Fitting a nanobody to a heavy-metal-associated domain

How does a protein grip a surface that is partly charged and partly almost bare? Our site offers lysines, whose long, flexible hydrocarbon stems end in positive charges, and beside them a stretch of alanine, glycine and proline, with little side chain to hold on to. A binder has to suit both kinds of surface at once.

The target is a heavy-metal-associated domain-containing protein from a Candidatus Fermentithermobacillaceae bacterium, possibly just one domain of it, and the binder is a nanobody of 119 residues. Every structure here is computed, and every verdict on binding is a prediction from the modelled interface, not a measurement.

Here is the target: MKAQTYMLQDLNCPNCAAKLQKAVAGLPGVSEARVSFGTGALNVQFDEAVLDEQKIKDTVRKFNLEILTVLPGRAK

And here is the starting nanobody: QVQLVESGGGLVQPGGSLRLSCAASGSISSLDVVGWYRQAPGEQRESVASMIDPDTLLYADSVKGRFTISRDNAKNTVALQMNSLKPEDTAVYYCHAVRMLKYGVAHYWGQGTQVTVSS

Co-folded model of the target and the binder:
């Protein structure tokens, strides 16, 4: 299991945050996904043997959002 | 507990159409995401189509404009209409569903249905 925090640019819509959370949670291999609207943080816990991290980034881009930086998440 | 059963796979010529159906044996109304994945021999399983909500549909670029995901709540089913089929669409297709839990995510998979596109 791997935990990552993706800091997002331009997350200005709570409804969009909820949809992004569902879309990321729906990726096979994700065990937890949380979007914190106030901070613009996407926290994901996932199995890297099942899910390539690029799929998370691709999903974020489908919502017209940009990832500013990637930080280690609260693990494990 | 949700069980998913796919149907509608088969052999079809290039340019043909198939409609896959996925019947849920539990309550589909409590599912947060429904969708379809596929896996060709020697390849990783890949997303084909996902329904986040009735107005938010996500498609793989390779199927966009040819495939349509839909949901029938009265029949408790999810469907994938596949048009203009190509040999590269040959794969086992899996119905997939997700329920968001308080502390995590539950994933449900069907056993798969074979789609073969060959002349």
């Amino acid at each position: 299991m791997k935990a990552q925090t993706y800091m997002l640019q331009d997350l200005n819509c709570p409804n969009c945050a909820a949809k992004l959370q569902k879309a990321v949670a729906g990726l096979p291999g994700v065990s937890e996904a949380r979007v914190s609207f106030g901070t613009g943080a996407l926290n994901v816990q996932f199995d890297e043997a099942v899910l390539d991290e690029q799929k998370i980034k691709d999903t974020v881009r489908k919502f017209n959002l940009e990832i500013l930086t990637v930080l280690p998440g609260r693990a494990k | 507990q949700v069980q998913l059963v796919e149907s509608g796979g088969g052999l079809v010529q290039p340019g043909g159409s198939l409609r896959l159906s996925c019947a849920a044996s539990g309550s589909i109304s409590s599912l947060d995401v429904v969708g379809w994945y596929r896996q060709a021999p020697g390849e990783q399983r890949e997303s084909v189509a996902s329904m986040i909500d009735p107005d938010t549909l996500l498609y793989a670029d390779s199927v966009k404009g040819r495939f349509t995901i839909s949901r029938d709540n009265a029949k408790n089913t999810v469907a994938l209409q596949m048009n203009s089929l190509k040999p590269e669409d040959t794969a086992v297709y899996y119905c997939h569903a997700v329920r968001m839990l308080k502390y995590g995510v539950a994933h449900y998979w069907g056993q798969g249905t074979q789609v073969t596109v060959s002349s």

Residues are numbered sequentially along each chain, not by an antibody scheme. At the start, the binder's CDR1 and CDR2 loops face a target helix, where binder D32 forms a salt bridge with target K22, and binder D53 with target K19. CDR3 lies along the target's A25, G26, V30 and S31, while the binder's framework residues Y37 and W109 rest against P28 in a target loop. Each trial alters the best design so far, which we will call the working design.

Trial 1. We begin with I52F/V98I/H107R. The binder's I52, in CDR2, lies against target K19, K22 and A23. In CDR3, V98 and H107 both cover target G26, and H107 also hydrogen-bonds to the backbone of target V30. In the model, these changes render the binder far less sticky toward the target. No reliable bound arrangement emerges, so we have no new contacts to inspect. Each replacement is larger than the original, which suggests crowding, but we cannot single one out. We keep the starting design.

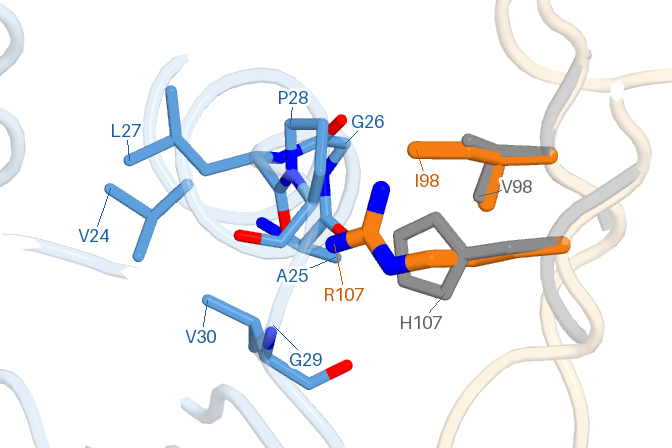
H107R and V98I laid onto the earlier design's pose near target A25, G26, P28 and V30, with old side chains in gray, new ones in orange and target residues in blue. Each close-up shows one of several predicted models, with close polar atoms joined by dashes; the text counts only contacts that most of the models share.

Trial 2. Next comes V105P, in CDR3. The valine sits against target A25 and S31, and its backbone hydrogen-bonds to the backbone of S31. If the binder undergoes V105P, its complex with the target is predicted to form far more readily. The proline only grazes target A25, V30 and S31, and the backbone bond is gone. Binder H107 also gives up its bond to target V30 and settles against P28. Proline restricts backbone motion and has no amide hydrogen to donate, so it may steer the loop into a shape that suits this surface better. V105P joins the working design.

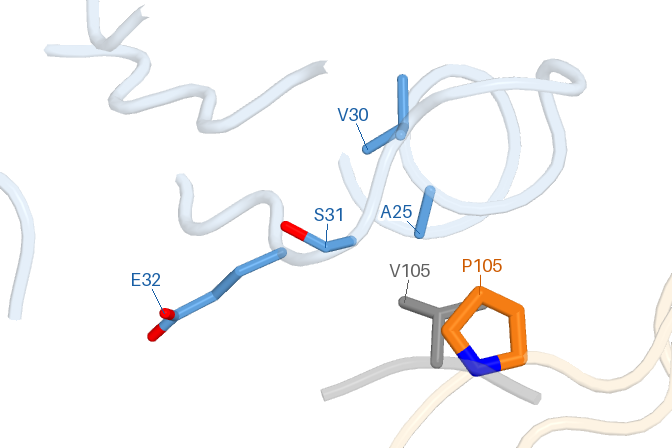
V105P beside target A25, V30, S31 and E32.

Trial 3. Now take I52V, which trims a carbon from a side chain currently touching target K22 and A23. Predicted affinity following I52V turns out about the same. The valine keeps those neighbours, also meets target K19, and makes a backbone hydrogen bond to K22. Apparently either branched, nonpolar residue can cover the alanine and the lysine stems, and the added contacts bring no clear benefit. I52 stays.

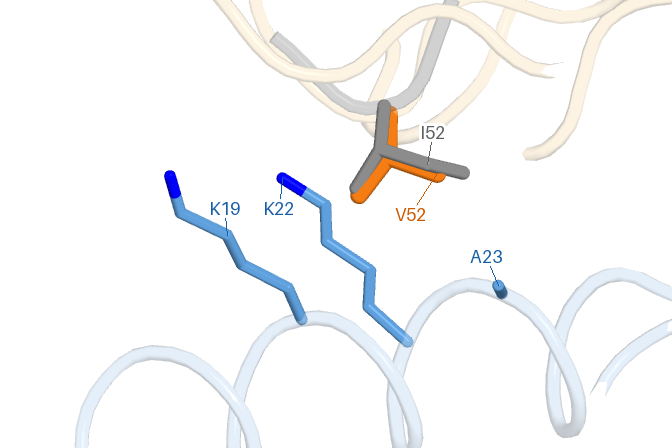
I52V beside target K19, K22 and A23.

Trial 4. Consider D32A/T56G/L58F. The binder's D32 leans on target K22 and pairs with its charge. In CDR2, T56 hydrogen-bonds to target K19 and touches both K19 and F63, while L58 lies against target K62 and F63. The predicted call is that this set greatly reduces binding. The model cannot place the variant with confidence. Alanine removes a charge, glycine removes a hydroxyl and loosens the backbone, and phenylalanine adds bulk, so any of them could be responsible. None is carried forward.

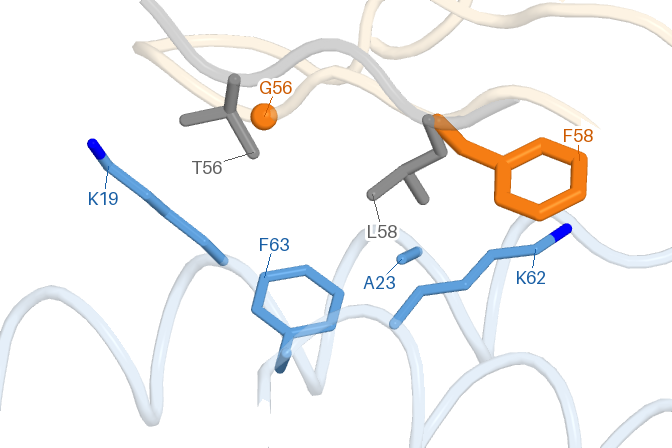
L58F and T56G laid onto the earlier design's pose, with target K19, A23, K62 and F63.

Trial 5. Here we have D32N/I52P/H107F. Binder D32 has its salt bridge to target K22, I52 covers target K22 and A23, and H107 rests on target G26 and P28. By prediction, these changes probably leave the binder holding the target much less tightly. There is no dependable pose to read. Asparagine lacks the negative charge, proline could distort CDR2, and phenylalanine lacks histidine's polar ring nitrogens, but this trial cannot separate those effects. The working design stands.

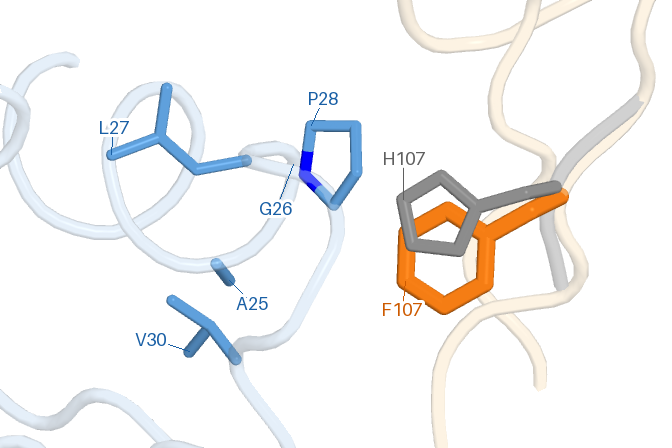
H107F laid onto the earlier design's pose, with target A25, G26, L27, P28 and V30.

Trial 6. We turn to H107V alone, replacing the ring that lies over target G26 and P28. Introducing H107V into the binder sharply lowers its computed affinity for the target. The variant finds no convincing position, and this time a single change accounts for it. A flat ring can lie close against a glycine backbone and a proline ring, whereas a short, branched valine plausibly cannot span them. We keep the histidine.

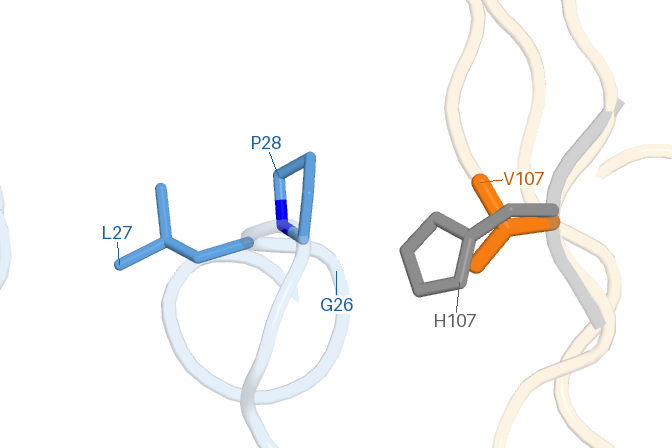
H107V laid onto the earlier design's pose, with target G26, L27 and P28.

Trial 7. H107I puts isoleucine in place of the same histidine, again at its contact with target G26 and P28. In the model, H107I renders the binder far less sticky toward the target. Its placement is uncertain too. Being a carbon longer than valine is evidently not enough, so the position may depend on histidine's flat shape, its polarity, or both. The change is set aside.

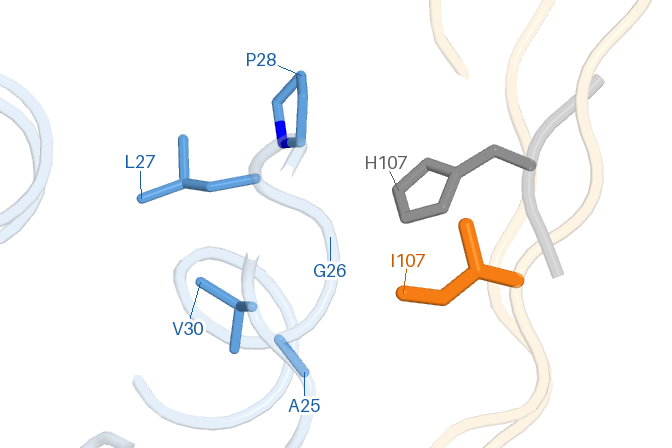
H107I near target A25, G26, L27, P28 and V30.

Trial 8. Over in CDR1, D32Q replaces the aspartate that touches target K22 and forms a salt bridge with it. If the binder undergoes D32Q, its complex is expected to form far less readily. No trustworthy pose results. Glutamine can hydrogen-bond, but it is neutral and longer, so the likeliest cost is the lost attraction to the lysine. That reading also fits the sets containing D32A and D32N, although they carry other changes. D32 remains.

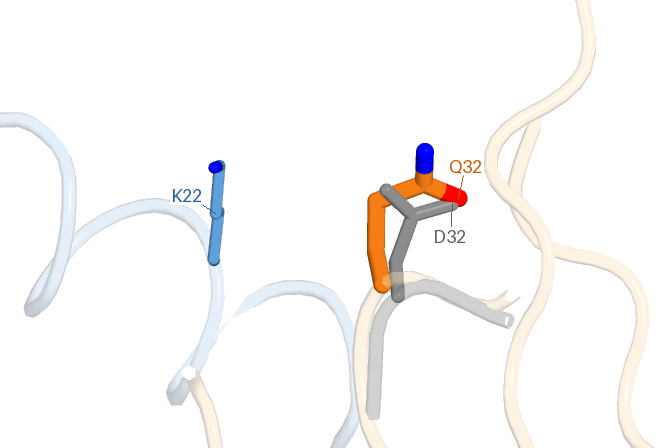
D32Q beside target K22.

Trial 9. Next is L58Y, at the CDR2 leucine that nestles against target K62 and F63. Modelled affinity following L58Y turns out much lower. The bound geometry is unresolved, so we can only infer a cause. Leucine suits a lysine stem and a phenyl ring, and a larger, rigid aromatic group may not fit the same space. The set containing L58F is consistent with that idea. We keep L58.

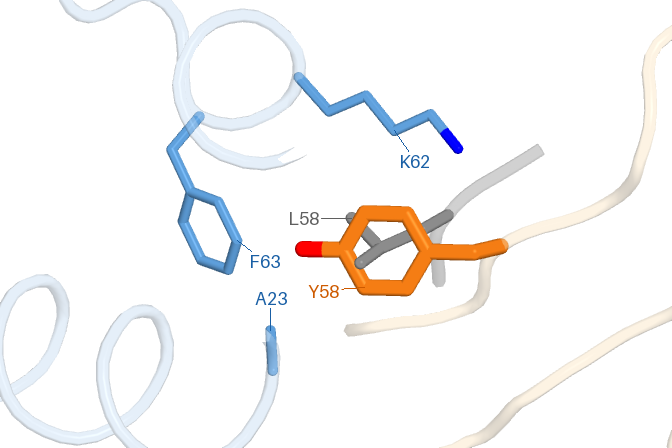
L58Y near target A23, K62 and F63.

Trial 10. One position along, Y59F removes the hydroxyl from a binder tyrosine that only brushes target K62. The predicted call is that it does essentially nothing to binding. F59 shows a backbone hydrogen bond to K62, which needs no side-chain hydroxyl. This side chain seems to lie at the margin of the interface, where the difference matters little. The working design retains Y59.

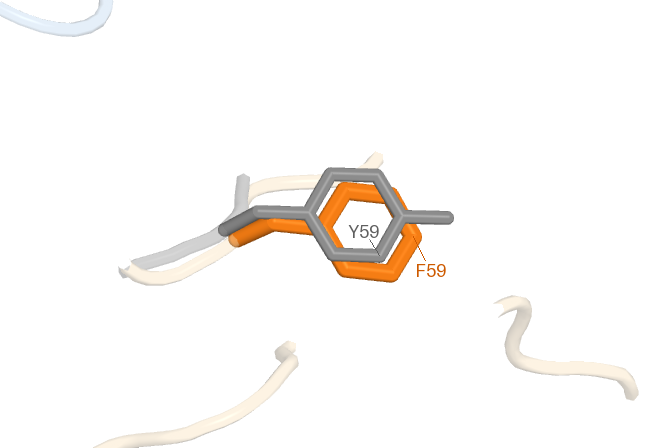
Y59F, with no target residue close enough to be drawn.

Trial 11. Now consider L31M/P54D/P105V. Binder L31, in CDR1, and P54, in CDR2, have no lasting contact with the target, while P105 skims target A25, V30 and S31. Together, the changes are predicted to leave the binder holding the target about as tightly. M31 and D54 make no lasting contact either, and the restored valine only grazes target A25. Nearby, however, binder D53 now lies against target K22 and pairs with its charge, and binder D55 forms a salt bridge with target K19, which loses its hydrogen bond to binder T56. Perhaps a gain in CDR2 offsets the loss of P105. The set is not adopted.

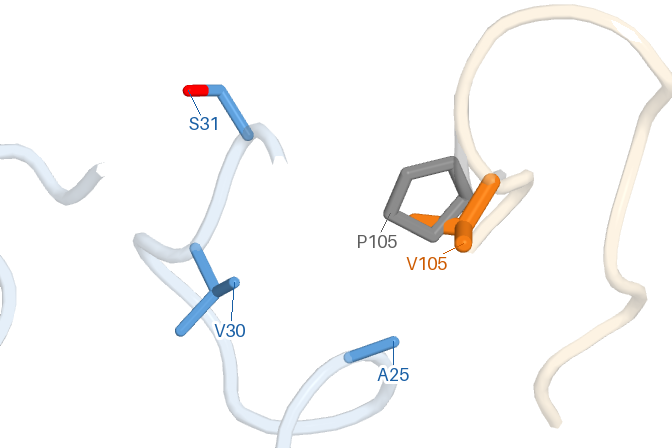
P105V beside target A25, V30 and S31.

Trial 12. We come to I52Q/T56D/H107M. Binder I52 covers target K22 and A23, T56 touches target F63 and hydrogen-bonds to K19, and H107 sits over target G26 and P28. Introducing this set greatly lowers the binder's predicted affinity. The model settles on no clear complex. An aspartate near a lysine sounds attractive, but here it would also put charge beside a phenyl ring, while glutamine would make a nonpolar contact polar. Given the single changes at position 107, losing the histidine might be enough on its own. The working design is unchanged.

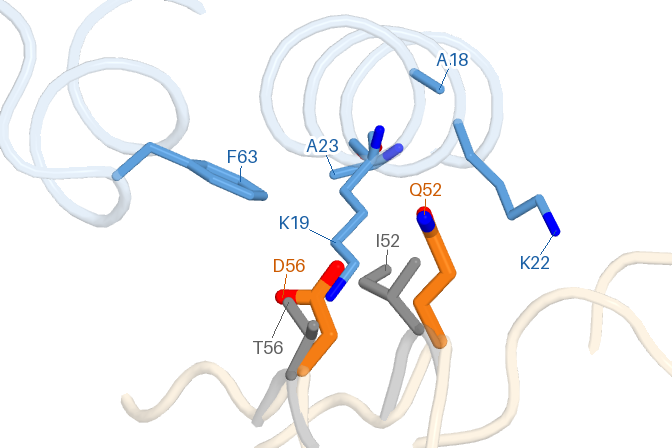
I52Q and T56D laid onto the earlier design's pose, with target A18, K19, K22, A23 and F63.

Trial 13. Take L31F/K102S/P105V. Neither binder L31 nor K102, in CDR3, steadily touches the target, and P105 lightly meets target A25, V30 and S31. In the model, this combination renders the binder less sticky toward the target. F31 and S102 also make no steady contact, but the starting arrangement of CDR3 returns. V105 presses on target A25 and S31 and regains its backbone bond to S31, while binder H107 leaves target P28 and bonds to the backbone of V30. This supports the idea that the proline's loop shape is preferable, although the other changes may contribute. P105 stays, as do L31 and K102.

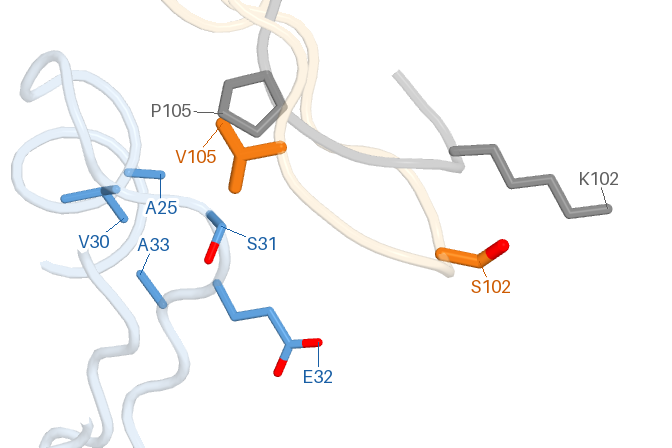
P105V and K102S, with target A25, V30, S31, E32 and A33.

Trial 14. Next we have P54G/M100F/A106R. Binder P54 and A106 have no persistent target contact, and M100, in CDR3, lies against target K22 and A25. With these changes, the complex is predicted to form more readily. F100 keeps the methionine's partners and extends over target G26, while G54 and R106 make no persistent contact. Binder D53 comes to rest on target K22 with a salt bridge, and binder D55 pairs with target K19. In exchange, binder D32 and V33 no longer press against K22, and binder T56 loses its hydrogen bond to K19. The same salt bridges appear with P54D, so removing this proline may free CDR2 to present its aspartates. The flat phenyl ring may help as well, and we cannot divide the credit. All three changes enter the working design.

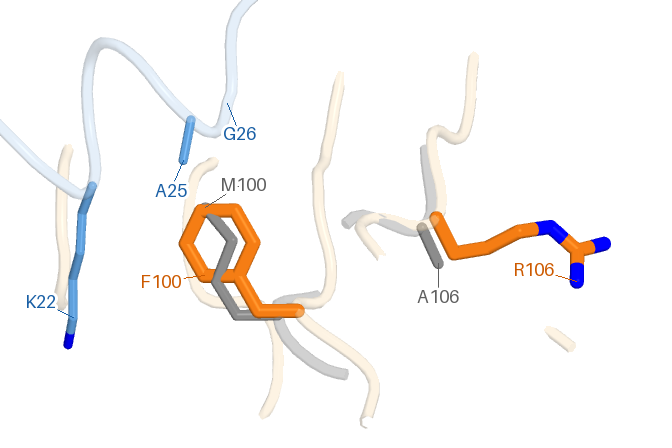
M100F and A106R, with target K22, A25 and G26.

Trial 15. Now V98Q, at the CDR3 valine that rests on target G26. Computed affinity following V98Q turns out far lower. No reliable complex is available to inspect. Glycine lets a partner approach very closely, which probably suits a compact, nonpolar valine better than a longer side chain whose amide needs water or hydrogen-bond partners. We keep V98.

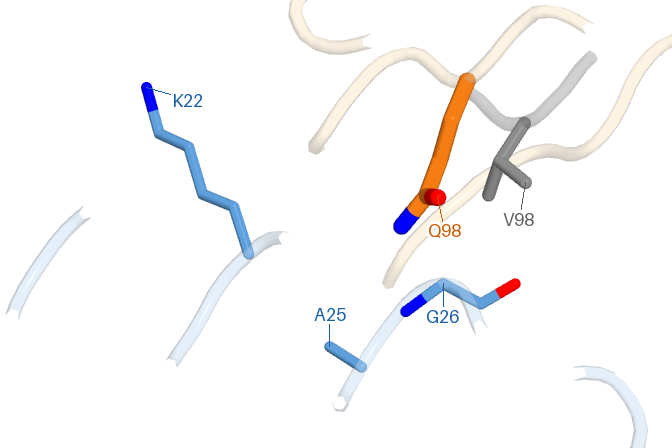
V98Q near target K22, A25 and G26.

Trial 16. Consider D53G/D55S/V98K. Binder D53 forms salt bridges with target K19 and K22, D55 pairs with target K19, and V98 covers target G26. The predicted call is that the set greatly reduces binding. Again the pose is uncertain. The changes remove negative charges facing the lysines and put a long, positive side chain where glutamine already fares poorly, so either effect could explain the result. They are not carried forward.

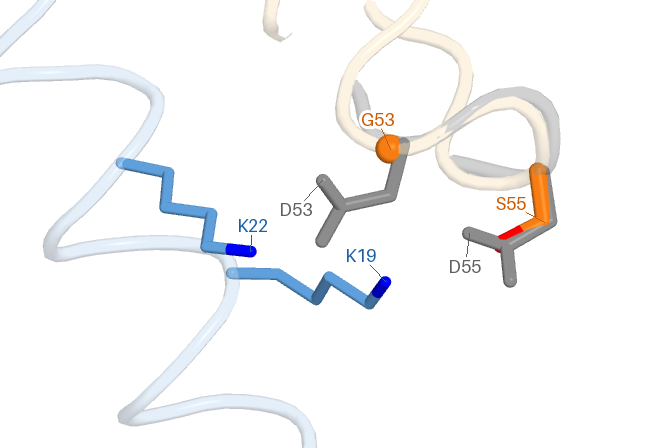
D53G and D55S laid onto the earlier design's pose, with target K19 and K22.

The best design overall is the one from trial 14. It carries P54G/M100F/V105P/A106R, has a confidently modelled interface, and is predicted to bind far better than the start.

Its sequence is: QVQLVESGGGLVQPGGSLRLSCAASGSISSLDVVGWYRQAPGEQRESVASMIDGDTLLYADSVKGRFTISRDNAKNTVALQMNSLKPEDTAVYYCHAVRFLKYGPRHYWGQGTQVTVSS

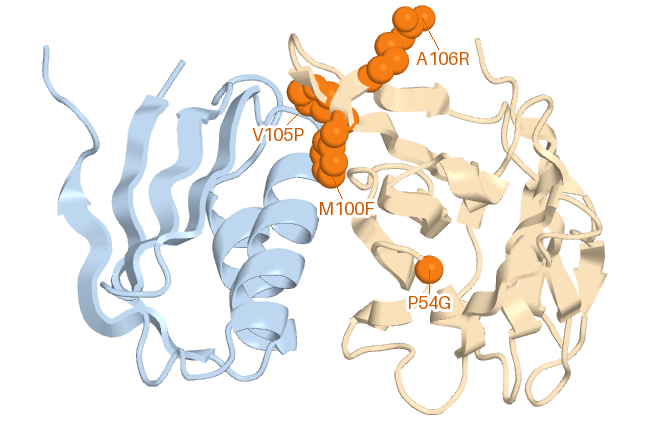
The whole final complex, with the target in pale blue, the binder in pale orange and side chains that differ from the start as orange spheres.

So what does this target want from a binder? Opposite its K19 and K22, the predictions favor negative charge, supplied in the final design by the binder's D53 and D55. Binder D32 matters in the earlier arrangement, though it is not among the final contacts. Alongside these charges, the predictions favor modest side chains: isoleucine or valine at binder position 52 against target K22 and A23, and leucine at 58 against target K62 and F63. Binder T56 also covers target K19 and F63, but is never changed alone.

Over the target's A25, G26 and P28, the predictions favor close-fitting, compact or flat groups, namely the binder's V98, F100 and H107, backed by Y37 and W109, which go untested. Loop shape appears to count too. Proline at binder position 105 gives the largest predicted gain despite costing hydrogen bonds, while G54, F100 and R106 are supported only as a group.

The predictions argue against a branched aliphatic residue at binder position 107, a long polar one at 98, a bulky aromatic at 58, and the removal of acids that face the target's lysines.